# Reading a helix-bundle binding site through successive edits to a 78-residue minibinder

The residue that stands out at this site is a phenylalanine on the target's helical surface, set among alanine, leucine, isoleucine and valine. Around that greasy strip sit charged residues, acidic and basic, so a binder has to satisfy both kinds of neighbor.

The target is a four helix bundle protein from Verrucomicrobiota, possibly one domain of a longer chain.

Target sequence: METFEKLEVWREGKELAVEIYRSFRGCRDFSFRDQIQRAAVSVPANIAEGLERNSPAECKQFMSFAKGSAGEVRAFLLIAEEVQLLDKDQAQRLREQAIRVSKRLYRFILSLEARFHLKRGGCRTPFPPST

Starting binder: SLRRAVLNLLELRRRRFRRRYGKSPIGRAFRRVINVLRRLVDRAGDDRDALHRLFRLADRLYRFFSGFHHDFFHDFFH

Structure prediction before any mutation:
Amino acid sequence: METFEKLEVWREGKELAVEIYRSFRGCRDFSFRDQIQRAAVSVPANIAEGLERNSPAECKQFMSFAKGSAGEVRAFLLIAEEVQLLDKDQAQRLREQAIRVSKRLYRFILSLEARFHLKRGGCRTPFPPST
Amino acid sequence: SLRRAVLNLLELRRRRFRRRYGKSPIGRAFRRVINVLRRLVDRAGDDRDALHRLFRLADRLYRFFSGFHHDFFHDFFH
């Protein structure tokens, strides 16, 4: 659908997935490559699914899934750097890109919550004063 | 053994994280990451330096996932 392609968050998520795919094309650790590439593709896939939903609450849920997948990519990039599947500069550039995607997803979720008066995530309430 | 101690720590961290976050997306993501770390620990065998590096990495990732959850629900943007 054209709508999801127009959105900045989808485009940024897709670009992250492309860069992850490119960066790991020659990787001989096939199990690791498969894991990070699946996580990376899940980012734009979940964004697209959320944008197809008519319910703002369902849209938010899929954006939360996408943010989780972006976090998984960030974690795997830390592992990839540690075990030298990527050099330090390459891993850092990809992590910065994934962080930008995470931040945009977070802002998108906050905007949905405010615009449609959605319940914040289960852990967003402050510590209760009476405890 | 050192390798076994690291594997036991990974399992304890997996159980604690699952109890707190259940089968949520962040919980499932942490489980997948732990599974990768377990495979790396097994590959390291008796290499004590690699096992220590993996131990420290596991601790860093556990803290990352705990802070990632806060980014969603409690913490401000970075």
């Amino acid at each position: 659908m054209e709508t999801f392609e127009k959105l900045e968050v989808w485009r940024e998520g897709k670009e992250l997935a492309v860069e992850i795919y490119r960066s790991f094309r020659g990787c001989r650790d096939f199990s690791f490559r498969d894991q990070i590439q699946r996580a990376a593709v899940s980012v734009p896939a979940n964004i697209a699914e959320g944008l197809e939903r008519n319910s703002p609450a369902e849209c938010k849920q899929f954006m939360s899934f996408a943010k989780g997948s972006a976090g998984e990519v960030r974690a795997f990039l830390l592992i990839a750097e540690e075990v030298q599947l990527l050099d330090k500069d390459q891993a850092q550039r990809l992590r910065e890109q994934a962080i930008r995607v995470s931040k945009r997803l977070y802002r998108f979720i906050l905007s949905l919550e405010a615009r449609f008066h959605l319940k914040r995530g289960g852990c967003r309430t402050p510590f209760p004063p009476s405890t | 053994s050192l390798r076994r101690a690291v594997l036991n720590l990974l399992e304890l961290r997996r159980r604690r994280f699952r109890r707190r976050y259940g089968k949520s997306p962040i919980g499932r993501a942490f489980r997948r990451v732990i599974n990768v770390l377990r495979r790396l620990v097994d590959r390291a065998g008796d290499d004590r330096d690699a096992l220590h590096r993996l131990f420290r990495l596991a601790d860093r990732l556990y803290r990352f996932f705990s802070g990632f959850h806060h980014d969603f629900f409690h913490d401000f943007f970075h």

The phenylalanine is Phe76, with Ala75, Leu78, Ile79 and Val83 nearby; Glu72, Glu82 and Arg95 are among the charged neighbors. The binder covers the site with helix 2 (around residues 25 to 43) and helix 3 (around 53 to 70), followed by a loop tail. All edits are in the binder, and each mutant is compared with the template, the best design so far. Both the complexes and the binding outcomes come from computer modeling; nothing here was measured.

## A29L and F73M

Ala29, on helix 2, sat against the target's Glu72. Phe73, in the tail, had no steady contact. Introducing both edits was predicted to give much looser binding, so the template stayed. The model found no reliable placement for this mutant. Leucine's extra bulk beside Glu72 may have been a problem, but the pair doesn't separate it from F73M.

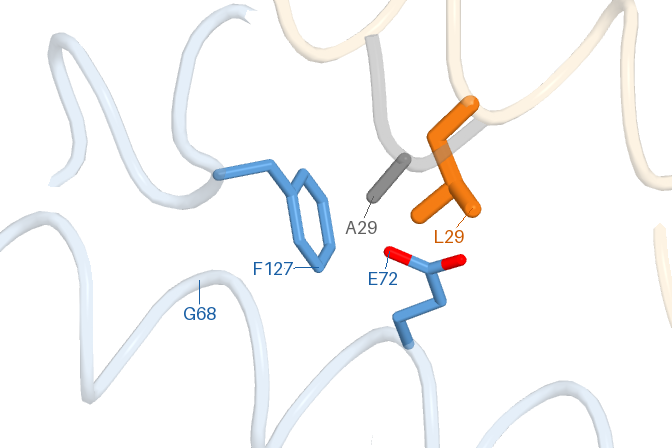
Close-up of A29L, with the old side chain in gray, the new one in orange and the target's Gly68, Glu72 and Phe127 in blue. Each close-up shows one of several predicted models, with close polar atoms joined by dashes; the text counts only contacts that most of the models share.

## R53L, H69F and F73Y

Arg53, on helix 3, packed against the target's Glu82 and formed a salt bridge with it. His69 touched Cys123, and Phe73 touched nothing steadily. The predicted outcome of the three edits for engagement of the target was a loss, and the template stayed. Again no trustworthy pose emerged. Leucine has no charge to pair with Glu82, which probably hurt, though the other edits could have contributed.

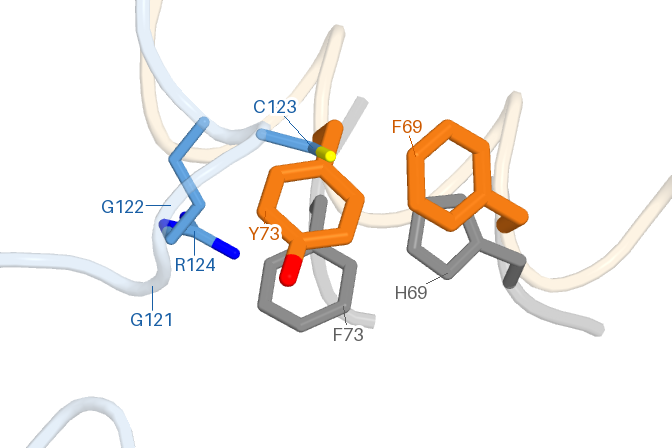
Close-up of H69F and F73Y, the mutant laid onto the earlier design's pose, near the target's Gly121, Gly122, Cys123 and Arg124.

## R20K, F64L and H69Q

Arg20, on helix 1, had no steady contact. Phe64, on helix 3, packed on the target's Arg74 and Ala75, while His69 touched Cys123. With these edits made, binding was predicted to be better, and the mutant became the template. The pose shifted. Leu64 kept both of its predecessor's neighbors, Gln69 let go of Cys123, and Lys20 only grazed Arg124. These contacts don't explain the gain.

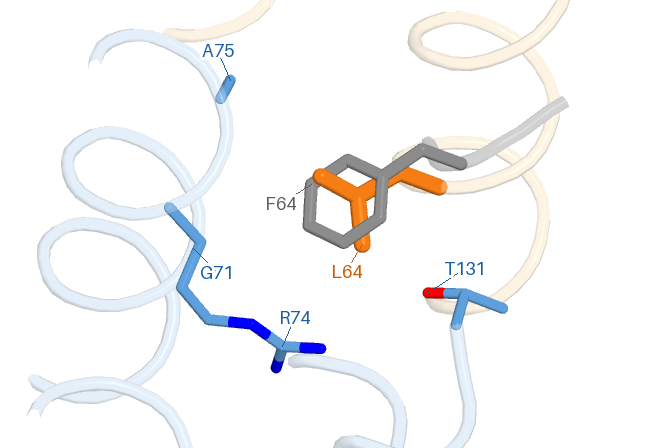
Close-up of F64L, with the target's Gly71, Arg74, Ala75 and Thr131.

## L61Y and L64F

Leu61 lay on the target's Ala75, Leu78 and Ile79, in the middle of the greasy strip; Leu64 touched Arg74 and Ala75. With both edits, the binder was predicted to bind the target much less tightly, and the template stayed. No dependable pose was found. Tyrosine brings a polar hydroxyl to a nonpolar patch, a plausible cause. The starting design already carried Phe64, but the two edits were not tested apart here.

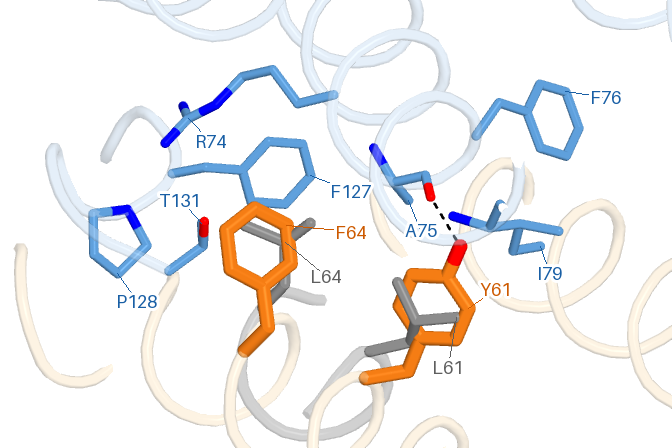
Close-up of L61Y and L64F, with the target's Arg74, Ala75, Phe76, Ile79, Phe127, Pro128 and Thr131.

## V33G and F68R

Val33, on helix 2, packed on the target's Ala75 and Phe76. Phe68, near the end of helix 3, only brushed Gly71. Against the template, the pair was predicted to leave a far poorer binder, so it was not kept. The model could not settle on a pose. Glycine has no side chain to cover Phe76, which may account for part of the loss; the share due to Arg68 is unknown.

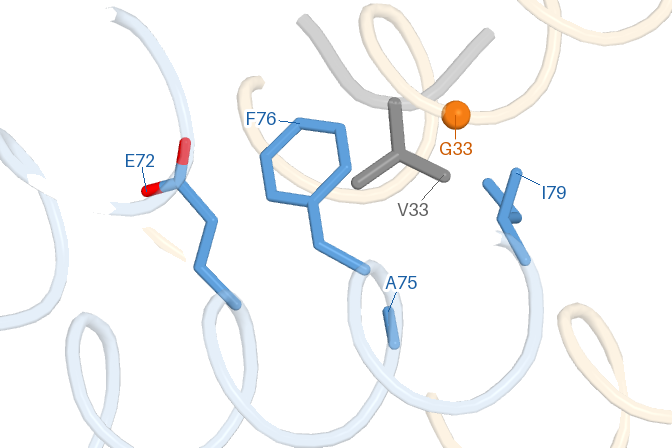
Close-up of V33G, with the target's Glu72, Ala75, Phe76 and Ile79.

## R53K and D71V

Arg53 still packed on and paired with the target's Glu82. Asp71, in the tail, lightly touched Tyr106. The mutant behaved, in prediction, as a badly compromised binder, and the template stayed. Its pose was unreliable too. Lysine keeps the positive charge, so loss of charge at position 53 can't be the explanation, and without a usable pose the cause stays open.

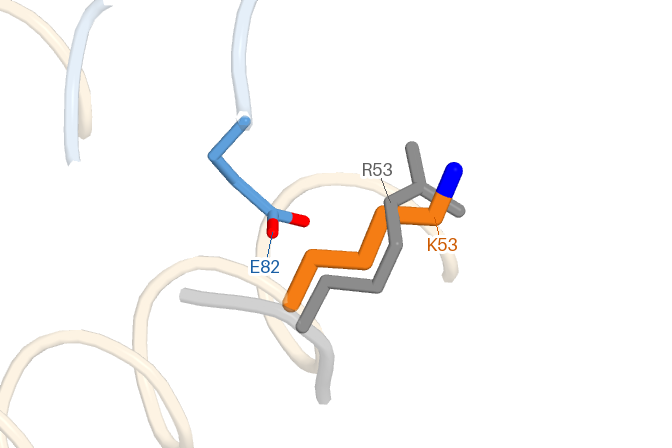
Close-up of R53K beside the target's Glu82.

## R31A and F73H

Arg31, on helix 2, had no steady contact. Phe73 now packed on the target's Tyr106 and made a hydrogen bond to it through its own backbone. Introducing both edits was predicted to give tighter binding, and the mutant became the template. Yet neither Ala31 nor His73 held a steady contact, so the gain came despite a lost interaction and the contacts don't account for it.

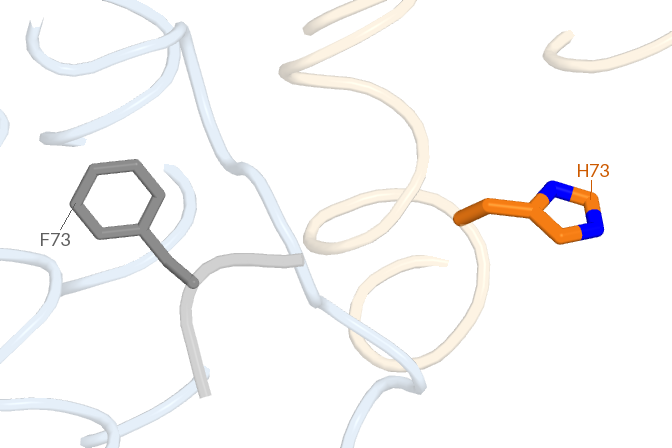
Close-up of F73H, the old binder laid onto the new pose, with no target residue close enough to be drawn.

## S24T, L57V and F68L

Ser24, in the loop before helix 2, touched nothing steadily. Leu57, on helix 3, packed on the target's Leu78, Ile79 and Glu82, and Phe68 on Lys67 and Gly68. The predicted outcome for engagement was a loss, and the template stayed. Val57 dropped Leu78, while residue 68 kept only a backbone hydrogen bond to Lys67. The pose moved, costing Val36 its contact with Ile79, Leu40 its contact with Val83, and Arg53 its salt bridge. The smaller valine probably filled the strip less well, though the edits came together.

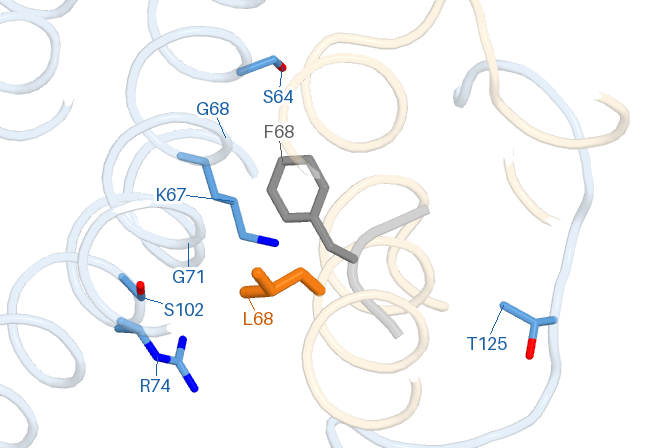
Close-up of F68L, with the target's Ser64, Lys67, Gly68, Gly71, Arg74, Ser102 and Thr125.

## V36A, R60H and L61E

Val36, on helix 2, packed on the target's Phe32 and Ile79. Arg60 packed on Leu78 but sat near the like-charged Arg95. Leu61 covered Ala75, Leu78 and Ile79. With these edits made, binding was predicted to be poorer, and the template stayed. Ala36 merely grazed Phe76 and Ile79, His60 kept Leu78, and Glu61 kept only Ala75. A charged glutamate suits that nonpolar patch badly, a likely contributor.

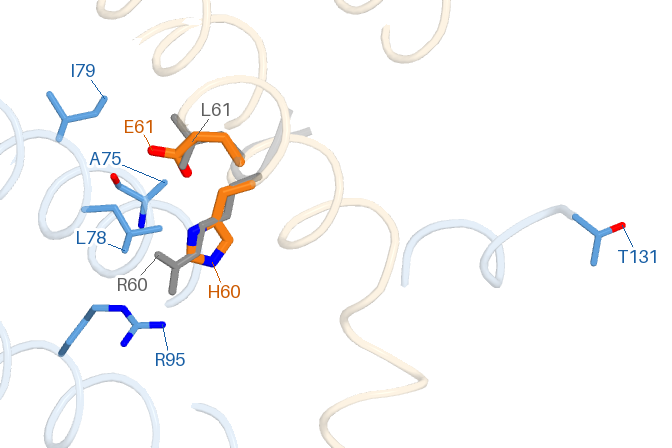
Close-up of R60H and L61E, with the target's Ala75, Leu78, Ile79, Arg95 and Thr131.

## F68L and H74D

Phe68 packed on the target's Lys67 and Gly68; His74, in the tail, had no steady contact. With both edits, the binder was predicted to bind the target more tightly, and the mutant became the template. Leu68 now packed on Gly71 in a shifted pose, Asp74 still touched nothing steadily, and Leu64 lost Ala75. A smaller nonpolar side chain was evidently compatible with position 68, but the contacts don't show where the gain arose.

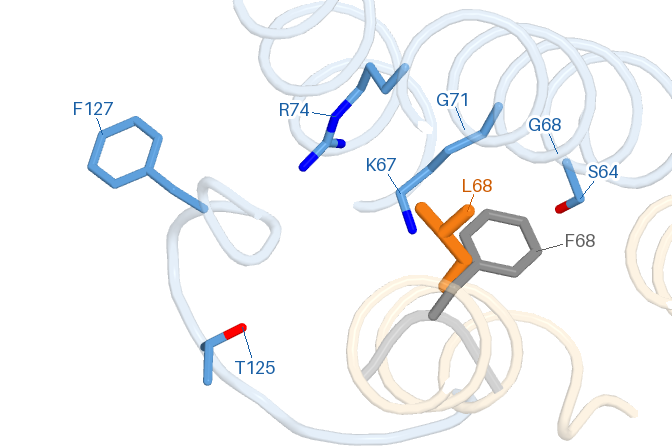
Close-up of F68L, with the target's Ser64, Lys67, Gly68, Gly71, Arg74, Thr125 and Phe127.

## R32K, V36S and L57V

Arg32, on helix 2, formed a salt bridge with the target's Glu72. Val36 packed on Phe32, Phe76 and Ile79, and Leu57 on Leu78, Ile79 and Glu82. Against the template, this mutant was predicted to be a far poorer binder, and it was dropped. Lys32 kept the salt bridge. Ser36 gained a hydrogen bond to Gln35 but lost Phe32 and Ile79, and Val57 again lost Leu78. Replacing nonpolar cover with a small polar serine probably cost more than the hydrogen bond returned.

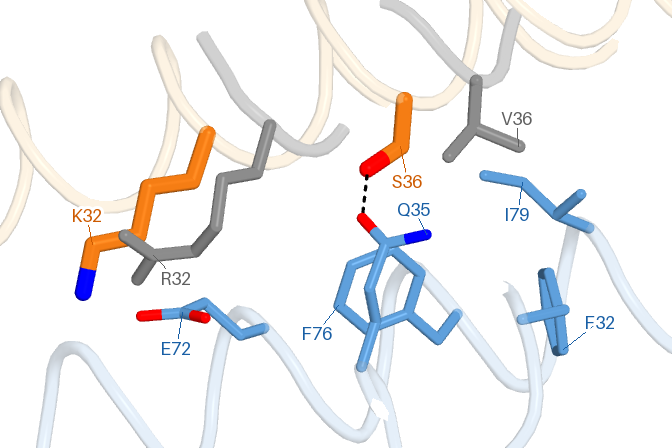
Close-up of R32K and V36S, with the target's Phe32, Gln35, Glu72, Phe76 and Ile79.

## A29L, F72I and F76K

Ala29 rested on the target's Glu72, while the tail residues Phe72 and Phe76 had no steady contacts. The mutant behaved, in prediction, as a severely compromised binder, and the template stayed. Once more no pose could be trusted. Bulk at position 29 is a suspect, as this was the second failed combination containing A29L, but neither test isolated it.

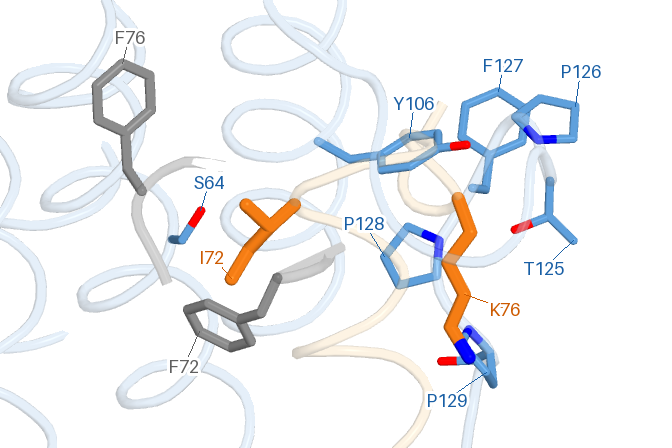
Close-up of F72I and F76K, the mutant laid onto the earlier design's pose, near the target's Ser64, Tyr106, Thr125, Pro126, Phe127, Pro128 and Pro129.

## I26L and F65Y

Ile26, at the start of helix 2, skimmed the target's Gly68, and Phe65, on helix 3, packed on Ala75. Introducing both edits was predicted to give much looser binding, so the template stayed. Tyr65 kept Ala75 and Leu26 touched nothing steadily. In the shifted pose Val33 lost Ala75 and Val36 lost Phe76, although Leu64 gained Ala75. Tyrosine's added polarity may have disturbed this nonpolar packing.

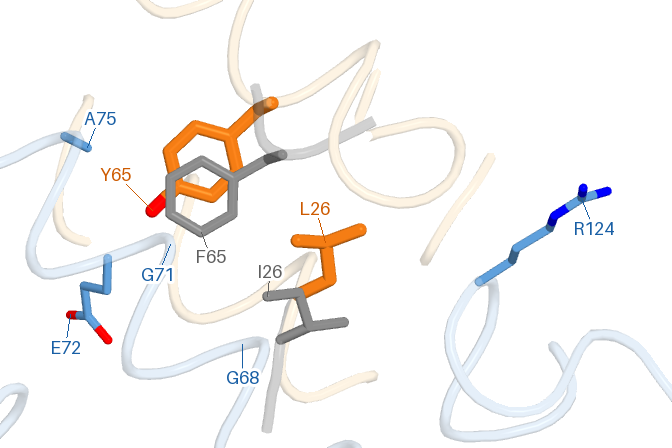
Close-up of I26L and F65Y, with the target's Gly68, Gly71, Glu72, Ala75 and Arg124.

## L40I, L68S and D71E

Leu40, on helix 2, packed on the target's Val83, Leu68 on Gly71, and Asp71 on Tyr106. The predicted outcome for engagement was no real change, and the template stayed. Ile40 held Val83, Ser68 moved to Thr125, and Glu71 lost Tyr106. Phe65 picked up Phe127 as the pose shifted. Isoleucine is as nonpolar as leucine, which fits the retained contact at position 40.

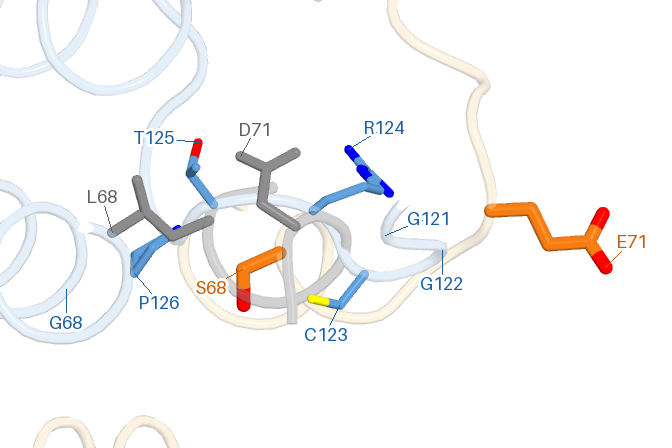
Close-up of L68S and D71E, with the target's Gly68, Gly121, Gly122, Cys123, Arg124, Thr125 and Pro126.

## L40F, L57K and D71Q

Leu40 packed on the target's Val83, Leu57 on Leu78, Ile79 and Glu82, and Asp71 on Tyr106. With these edits made, binding was predicted to be far poorer, and the template stayed. Phe40 reached Phe32, Ile79 and Val83, and Gln71 added a hydrogen bond to Lys67 while keeping Tyr106. Lys57, however, kept only Glu82. A charged side chain is a poor replacement for leucine against Leu78 and Ile79, which may have outweighed the new contacts.

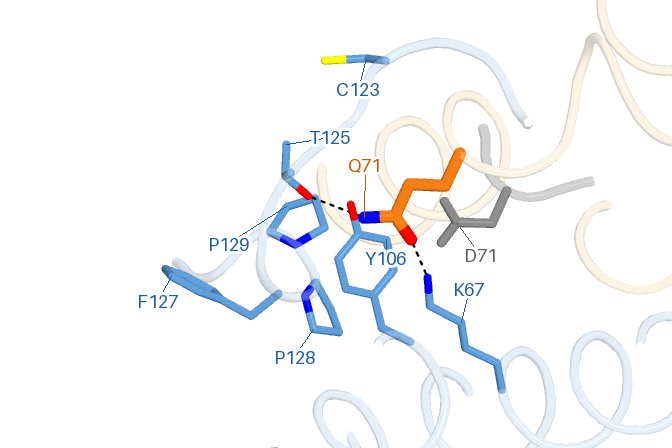
Close-up of D71Q, with the target's Lys67, Tyr106, Cys123, Thr125, Phe127, Pro128 and Pro129.

## A29K and L64Y

Ala29 packed on the target's Glu72, and Leu64 on Arg74. With both edits, the binder was predicted to bind the target just as tightly, and the template stayed. Lys29 packed on Gly68, Ser69 and Glu72. Tyr64 touched Gly71 and Arg74, and its side chain hydrogen-bonded to the backbone of Gly71. Against that, Val33 lost Ala75 and Leu61 lost Leu78, so gains and losses may have offset each other.

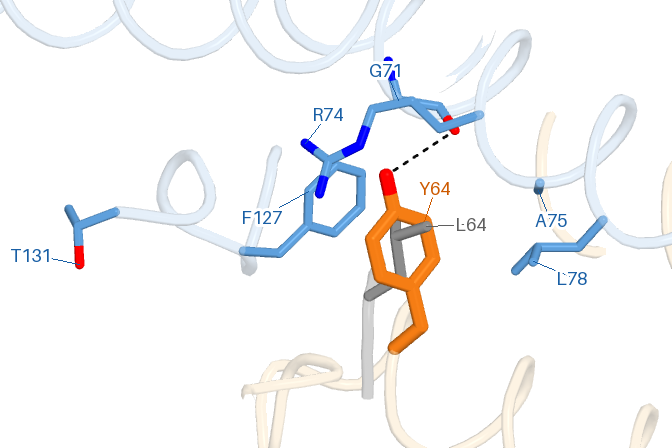
Close-up of L64Y, with the target's Gly71, Arg74, Ala75, Leu78, Phe127 and Thr131.

## L40I, D74N and F77M

Leu40 packed on the target's Val83; Asp74 and Phe77, both in the tail, had no steady contacts. Against the template, this mutant was predicted to be an essentially unchanged binder, and the template stayed. Ile40 again kept Val83, Asn74 just reached Arg124, and Met77 touched nothing steadily. Val36 lost Ile79 in the shifted pose, while Val33 gained Glu72. The similar nonpolar character of leucine and isoleucine fits the retained contact.

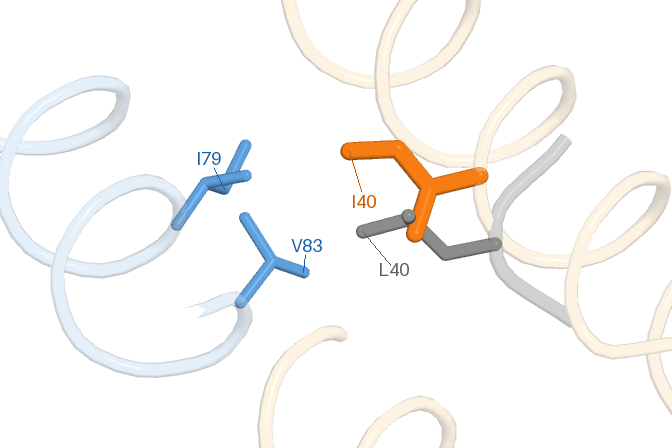
Close-up of L40I, with the target's Ile79 and Val83.

## A29K, H70E and F72T

Ala29 packed on the target's Glu72. His70, at the end of helix 3, and Phe72, in the tail, had no steady contacts. The mutant behaved, in prediction, as an improved binder and became the template. Lys29 packed on Gly68 and Glu72 and formed a salt bridge with Glu72. Glu70 only grazed Gly121, and Thr72 touched nothing steadily. Opposite charges at Lys29 and Glu72 offer a reasonable explanation, but the edits weren't separated.

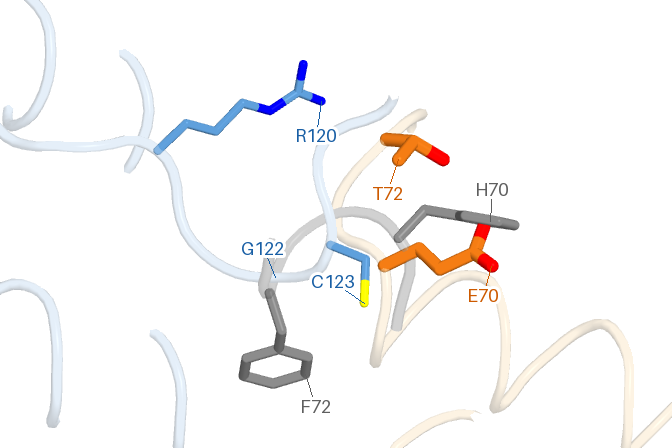
Close-up of H70E and F72T, the old binder laid onto the new pose, with the target's Arg120, Gly122 and Cys123.

## V6L and L57V

Val6, on helix 1, had no steady contact, and Leu57 packed on the target's Ile79 and Glu82. Introducing both edits was predicted to give much looser binding, so the template stayed. Val57 kept both neighbors and Leu6 touched nothing steadily. Elsewhere, Lys29 lost its salt bridge with Glu72, and Val36 exchanged Ile79 for Phe76. Valine's smaller size may have allowed a poorer fit, but V6L can't be excluded.

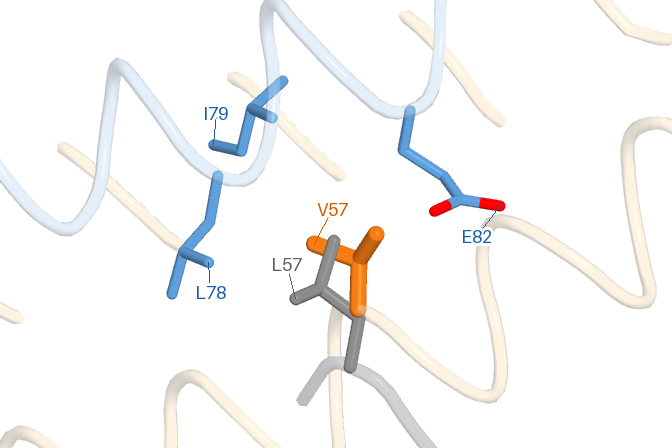
Close-up of L57V, with the target's Leu78, Ile79 and Glu82.

The best design overall was therefore the A29K, H70E and F72T mutant, predicted to bind far better than the starting design.

Final binder: SLRRAVLNLLELRRRRFRRKYGKSPIGRKFARVINVLRRLVDRAGDDRDALHRLFRLADRLYRLFSGLQEDTHDDFFH

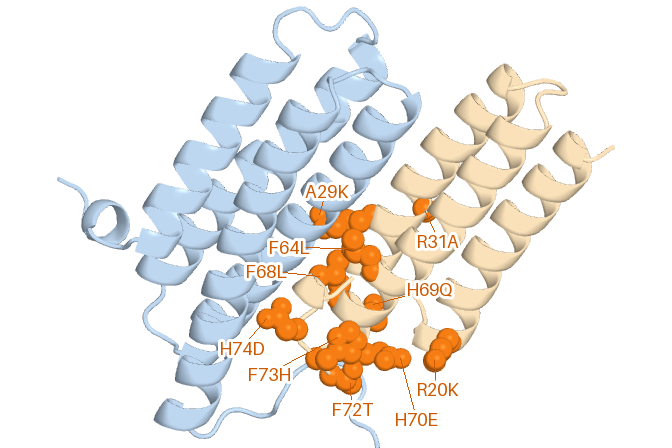
The whole final complex, with the target in pale blue, the binder in pale orange, and side chains that differ from the start shown as orange spheres.

## What this target wants from a binder

The predictions favor a nonpolar core on two helices. Val33, Val36, Leu37 and Leu40 on helix 2, with Leu57, Leu61 and Phe65 on helix 3, cover Phe32, Ala75, Phe76, Ile79 and Val83. Position 40 accepted isoleucine in two combinations without a predicted change. Serine or alanine at 36, valine or lysine at 57, and tyrosine or glutamate at 61 appeared only in losing mutants, always with other edits, so they are best avoided rather than proven harmful.

Around that core, charge should match charge. Arg32 and Lys29 pair with Glu72, Arg43 with Asp29, and Arg53 with Glu82. Keep arginine at 53, since combinations with leucine or lysine there both lost. At 29, lysine appeared in one neutral and one improved mutant, while leucine appeared only in two large losses.

The end of helix 3 is more forgiving: leucine at 64 and 68 is in the final design, and tyrosine at 64 or serine at 68 came with no predicted change. In the tail, Asp75 pairs with Lys67 and Arg74, but Asp71 lies near the like-charged Glu113, a spot still worth questioning. Several gains there came without new contacts, so its lessons remain the least certain.